Student: The target is a bacterial restriction endonuclease: MEHKFQAYLHENYSYVEGSSAKGIDFPELLVDMKVTSIRQPQSSCPFKSARQKIFGLGYSLLVFVYDKTDDEKSHTGQLNIVHTIFVNSERTADFQTTSGIVKIIENEGNKDDLLAFFSERMLPVDEIEANRIADELLKEIPEIGYLTISNALQWRLQYRRVIEKADEVSGIIRVR

The starting minibinder is: NFFEELTPEQQQLALKLYFLMFNGGKGSDEAKEFQEILKNMSDEEKRKILEAVIEIYEEYFAQ

Structure prediction before any mutation:
Amino acid sequence: MEHKFQAYLHENYSYVEGSSAKGIDFPELLVDMKVTSIRQPQSSCPFKSARQKIFGLGYSLLVFVYDKTDDEKSHTGQLNIVHTIFVNSERTADFQTTSGIVKIIENEGNKDDLLAFFSERMLPVDEIEANRIADELLKEIPEIGYLTISNALQWRLQYRRVIEKADEVSGIIRVR
Amino acid sequence: NFFEELTPEQQQLALKLYFLMFNGGKGSDEAKEFQEILKNMSDEEKRKILEAVIEIYEEYFAQ
Repeated sequence: MEHKFQAYLHENYSYVEGSSAKGIDFPELLVDMKVTSIRQPQSSCPFKSARQKIFGLGYSLLVFVYDKTDDEKSHTGQLNIVHTIFVNSERTADFQTTSGIVKIIENEGNKDDLLAFFSERMLPVDEIEANRIADELLKEIPEIGYLTISNALQWRLQYRRVIEKADEVSGIIRVR
Repeated sequence: NFFEELTPEQQQLALKLYFLMFNGGKGSDEAKEFQEILKNMSDEEKRKILEAVIEIYEEYFAQ
């Protein structure tokens, strides 16, 4: 199996190991791989965008979650992968933001209600863009996302919820 | 072992996914077409393919 797989790769694809030599256009990335600790499962957020909080990253995630164990007698540490979670692109939006929007729309809220919500959440959006997003949301309700995208000084993608909801929510798949 | 249990069609999808993951969006039209294929897969079929891809990644690149 390994020999067959390697032969197929060499015959059909070129691959440059260990380097992302290309500037990847954000909407064209298919899957981004993340490695994170179970103790604080997060990574740097590559953007500060209201659209990504509402509609998702524009790509899927494959998240490898490790637990580091130390043996003081042997002076070694090991990284053990304890979860491997795939998150569909639509599930990569912010949970609190998308849940709030869905609640407003399902309770027959209007555009002004959405604009007020964006302001309360301090979404990084000017008046023109806020109106565009609100119009889009009134035409098509978003899916609920399952990341937490924090508004701290440095934005983080937080994965605790997708770890908890793997195999319980469509598009959040426990691979391991 | 997971890869051997896939159908030939699933094996081609696994290799294409593996290639696109490591090439990071090269060939943007190809990535968009494959994204649509992924949307139409059930979570069960996605898991089978992802298990095979991750097995290979862990065997060859995590050592």

Tutor: Every structure and effect here is a computed prediction, with no experimental confirmation.

Student: Give me a call on M21Y in the binder: keep, cut, or indifferent?

Tutor: Cut; predicted binding worsens sharply. M21, in the binder's first helix, rests against target V31 and M33, and with tyrosine no reliable bound arrangement emerges. A flexible methionine may fit this greasy patch where a rigid ring with a hydroxyl cannot.

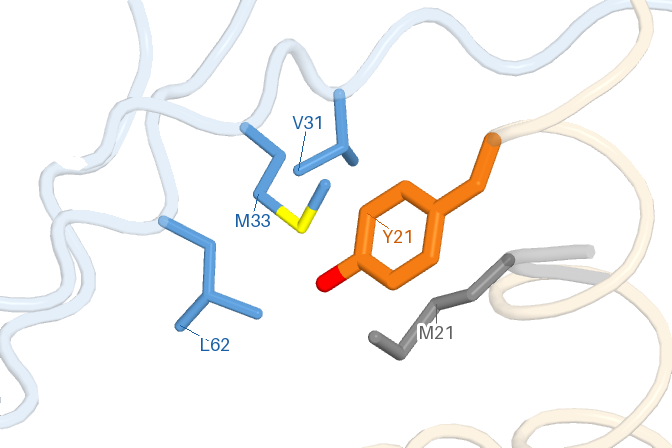
M21Y beside target V31, M33 and L62, with the old side chain gray, the new one orange and target residues blue. Here and below, any dashes link polar atoms that lie close in one sampled model; the text counts only contacts that most of the models share.

Student: Is G25H/D43S expected to increase affinity?

Tutor: No, a large decrease is expected, and the binder's placement becomes uncertain. Its loop residue G25 has no consistent contact, while D43, in the third helix, hydrogen-bonds to the backbone of target G171 and touches I173. Either reduced loop freedom or losing that bond could be responsible.

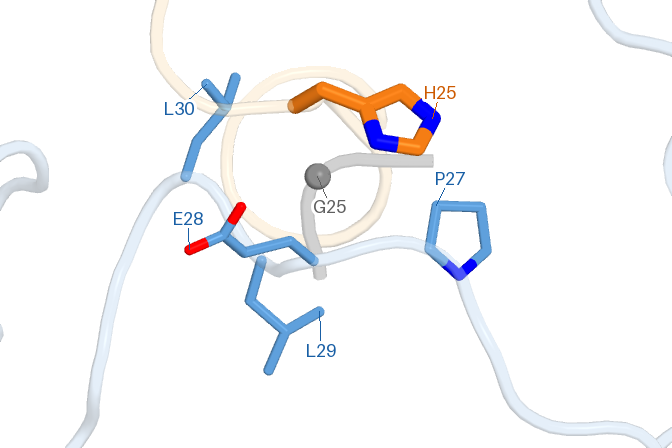
G25H near target P27, E28, L29 and L30.

Student: Does the L15R/A31V/R47F variant bind more tightly than the parent sequence?

Tutor: No, far less tightly in the prediction, with no dependable docking. In the parent, binder L15 lies on target F5, Y8 and L9, A31 grazes target E28 and L30, and R47 leans on target I173. Putting a charge against that first, hydrophobic patch could be costly, but the three effects cannot be separated.

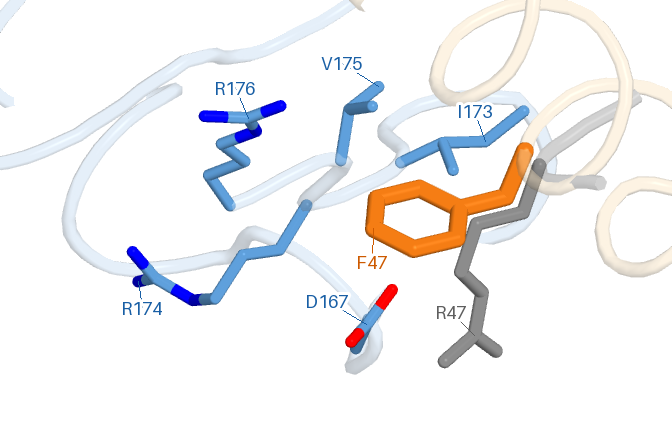
R47F, overlaid on the parent's pose, with target D167, I173, R174, V175 and R176.

Student: Does A31K make the association less stable?

Tutor: Yes, it is predicted to become less stable. Lysine at this second-helix position might seem a good partner for target E28, but no trustworthy complex forms. Perhaps the space beside target L30 suits a small residue better.

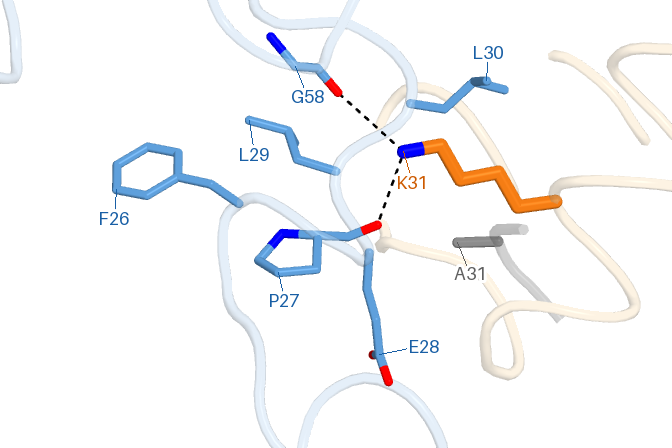
A31K among target F26, P27, E28, L29 and L30.

Student: Does the D43P variant still hold onto the target as well as before?

Tutor: No, it is expected to hold on much less well, and its position is unresolved. Proline cannot supply aspartate's hydrogen bond to target G171, and it constrains the binder's backbone. Both variants lacking D43 fare badly, which suggests that this polar contact matters.

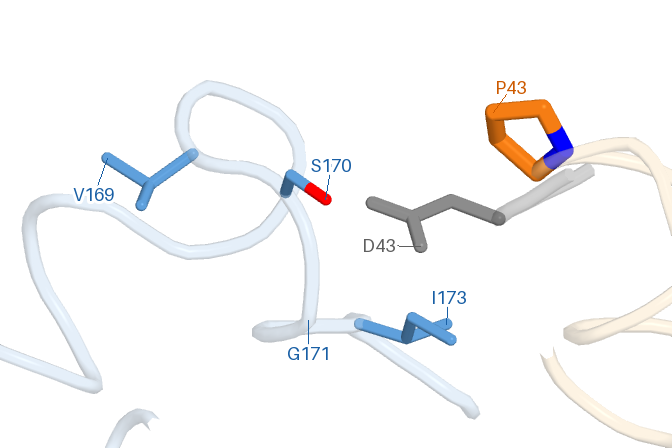
D43P next to target V169, S170, G171 and I173.

Student: What happens to binding in the G24V variant?

Tutor: It likely goes down, with no convincing docked structure. Binder G24 makes no lasting contact, so contacts do not explain this. The loop may need a backbone shape that glycine adopts more easily than branched valine.

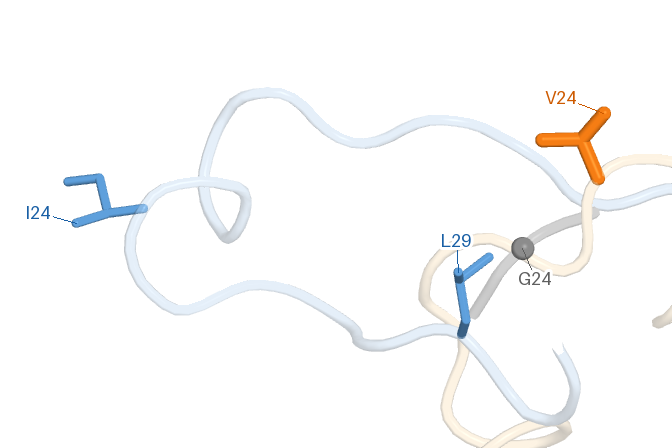
G24V near target I24 and L29.

Student: Your call on K26Q: keep, cut, or indifferent?

Tutor: Keep; predicted binding improves, and this becomes the parent sequence. The loop's lysine has no stable partner. With glutamine the binder repositions, and Q26 touches target L29 and hydrogen-bonds to the backbone of L30 and V31. An amide can both donate and accept hydrogen bonds, which plausibly suits exposed backbone.

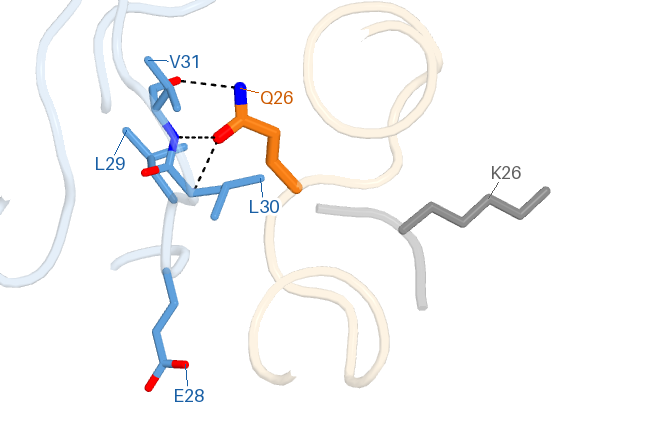
K26Q with target E28, L29, L30 and V31, the old binder overlaid on the new pose.

Student: Is F22Y expected to raise affinity?

Tutor: No, a large drop is expected. F22, in the binder's first helix, presses on target M33, whereas tyrosine keeps no regular contact. The binder moves, and although its I54 reaches target T84, Q26 loses its packing and both backbone bonds. The extra hydroxyl seems poorly tolerated in this nonpolar spot.

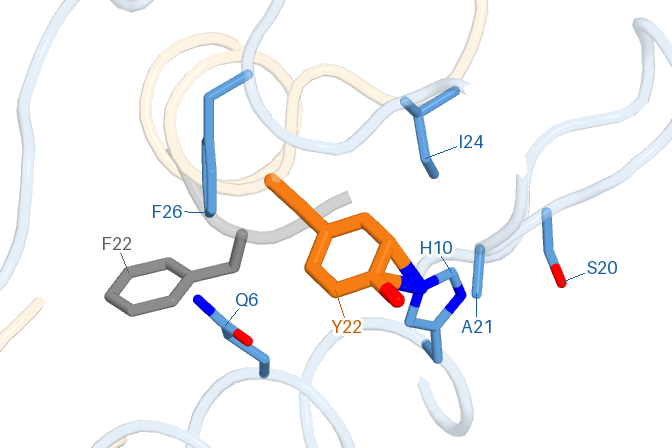
F22Y with target Q6, H10, S20, A21, I24 and F26, the old binder overlaid on the new pose.

Student: Does F22L/A31G/E51Y bind more tightly than the parent sequence?

Tutor: No, its modelled binding is far weaker. Binder L22 fails to reach target M33, G31 skims target L30 as alanine does, and position 51 trades target V175 for R176. Elsewhere, binder Q26 gains target L30 and E58 gains target F5, while L20 leaves target L30. Losing F22 is a plausible cause, though it is not isolated.

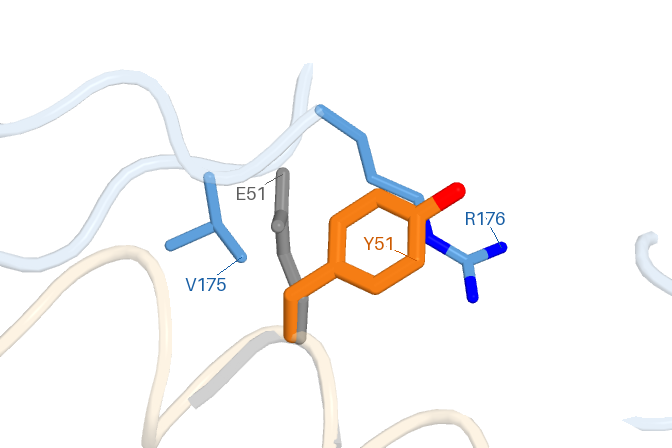
E51Y beside target V175 and R176, the old binder overlaid on the new pose.

Student: Does F34W/E51W destabilize the association?

Tutor: No, the predicted association becomes more stable, so both substitutions join the parent sequence. W34, in the binder's second helix, retains phenylalanine's contact with target L30. In the third helix, W51 lies against target R176, where glutamate meets V175. A broad indole can stack well on arginine, but Y51 also reaches R176 in a much poorer candidate, and neither tryptophan can take sole credit.

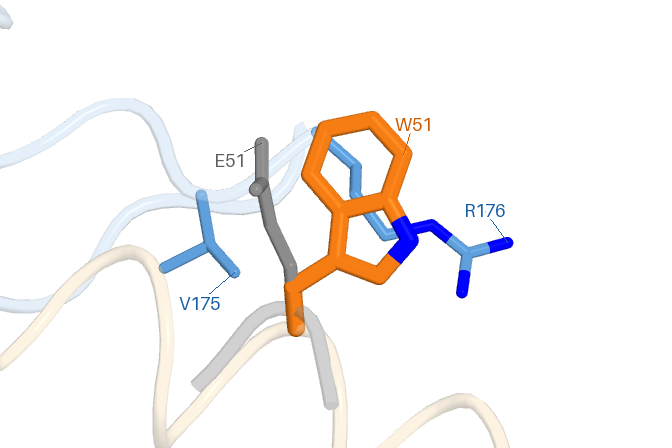
E51W beside target V175 and R176.

Student: Does R47F by itself hold on as well as before?

Tutor: No, it is predicted to hold on far less well, without a credible binding position. Binder R47 now lies across target I173 and V175. Arginine offers a long nonpolar stem and a charged tip, and with target D167 nearby, a ring probably cannot do both jobs.

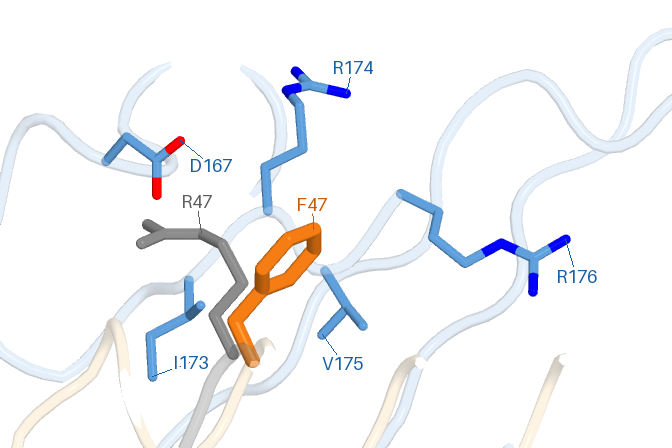
R47F, overlaid on the parent's pose, with target D167, I173, R174, V175 and R176.

Student: What happens to binding with F22M/L50A?

Tutor: It likely falls steeply. In this parent, binder F22 touches target Y8 and M33, and its backbone hydrogen-bonds to Y8; methionine sustains none of that. Shortening binder L50 keeps target V175 but gives up F86. As the binder shifts, its K46 swaps packing on target F86 for N88, and Q26 loses its bond to target V31. Two hydrophobic anchors appear to weaken together.

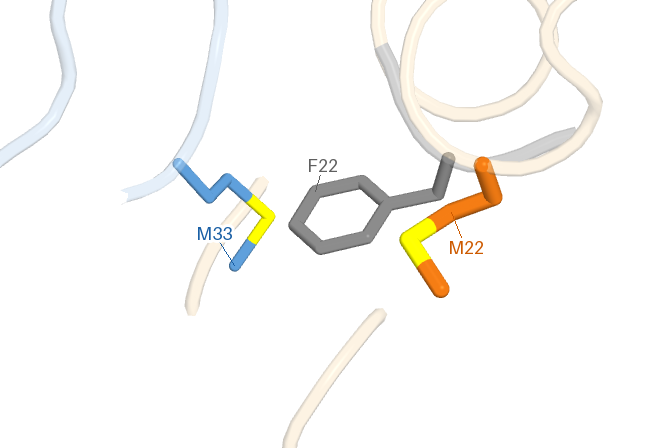
F22M near target M33, the old binder overlaid on the new pose.

Student: Keep, cut, or indifferent on F22L/K32M/R47N?

Tutor: Cut; computed binding is much worse, and the docking is unreliable. Besides replacing F22, this removes the charge with which binder K32 forms a salt bridge to target E28, and shortens the side chain covering target I173 and V175. Any of these could contribute.

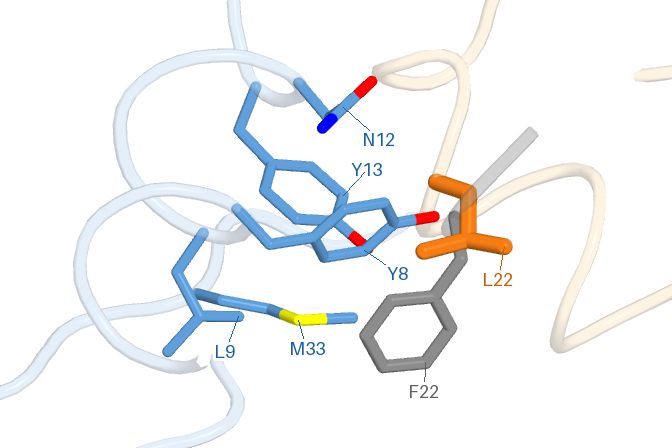
F22L, overlaid on the parent's pose, with target Y8, L9, N12, Y13 and M33.

Student: Should F22H/K46R/L50G increase affinity?

Tutor: No, a large decrease is expected, with no well-defined complex. Histidine makes binder position 22 more polar. Arginine may not reproduce K46's hydrogen bond to target N88 or its fit against F86 and I173. Glycine removes L50's side chain from target F86 and V175 and tends to loosen helices. Their individual shares are unknown.

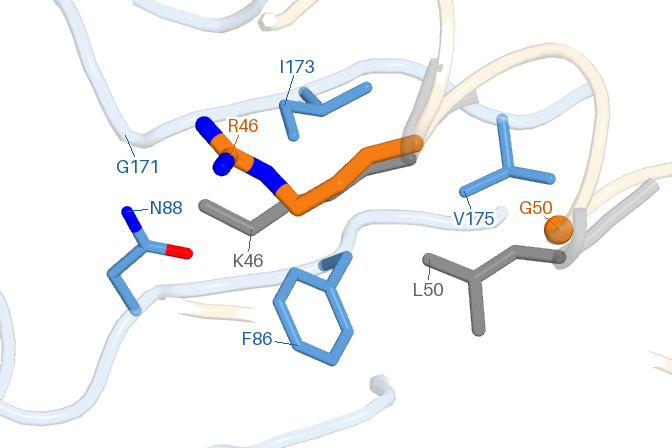
K46R and L50G, overlaid on the parent's pose, with target F86, N88, G171, I173 and V175.

Student: Does Q35F/L38F/F61A bind more tightly than the parent sequence?

Tutor: Yes, more tightly by prediction, and all three carry forward. In the binder's second helix, F35 gives up glutamine's bond to the backbone of target L29 but covers V31 as well as L30, and position 38 moves from target L30 to F86. Near the binder's end, A61 only brushes target K4, where phenylalanine contacts Y8.

The binder resettles: its K39 hydrogen-bonds to target S89, and Q26 packs against target L30 and V31 instead of L29. Binder L20 leaves target L30, and G27 loses a backbone bond to target E28. The new rings may cover the hydrophobic surface better, though no substitution is isolated.

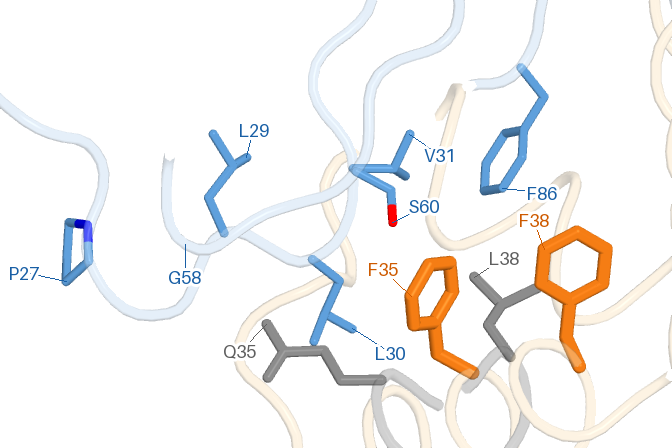
Q35F and L38F with target L29, L30, V31, S60 and F86.

Student: Does W34F make the association less stable?

Tutor: Yes, less stable in the prediction, so W34 stays. Neither ring now contacts the target consistently, and the variant even adds contacts, binder M21 with target L62 and binder I54 with target F64. Contacts therefore leave the decline unexplained; tryptophan may support the binder's own fold.

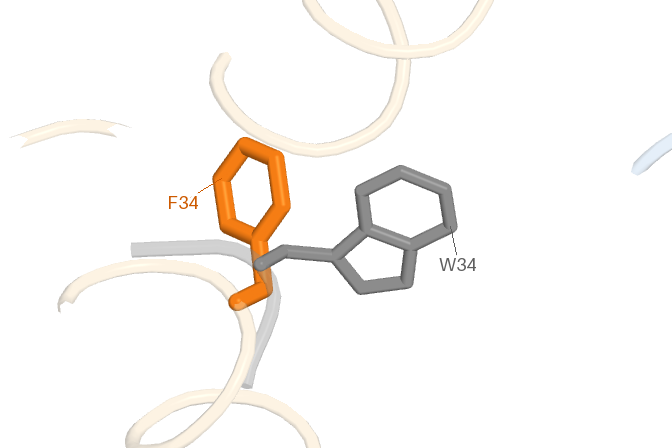
W34F, the old binder overlaid on the new pose, with no target residue close enough to draw.

Student: Which design comes out best?

Tutor: The one carrying K26Q/F34W/Q35F/L38F/E51W/F61A, which has a confidently modelled interface and is predicted to bind far better than the start: NFFEELTPEQQQLALKLYFLMFNGGQGSDEAKEWFEIFKNMSDEEKRKILWAVIEIYEEYAAQ

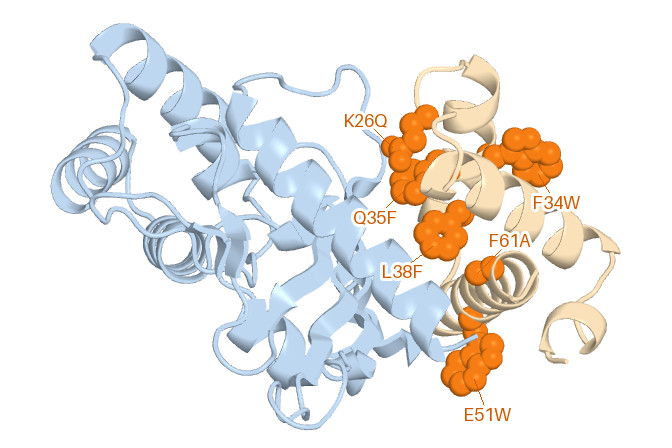
The final complex, with the target pale blue, the binder pale orange and side chains that differ from the start as orange spheres.

Student: What does this target want from a binder?

Tutor: The predictions favor broad hydrophobic coverage. Binder M21 and F22 cover target V31, M33 and Y8, with Y57 on target F5 and Y8. Binder F35 covers target L30 and V31, F38 and L50 meet target F86, and W51 and I54 lie on target V175 and R176.

Polar side chains complete the interface. Binder Q26 bonds to the backbone of target L30 and V31, D43 to that of target G171, and K46 to target N88. Salt bridges join binder K39 to target E90, R47 to target D167, and E58 to target R176.

The predictions disfavor tyrosine at binder positions 21 or 22, valine at 24, lysine at 31, proline at 43 and phenylalanine at 47, and they prefer tryptophan to phenylalanine at 34. Every candidate that replaces F22 or shrinks L50 fares much worse, although L50 never changes alone.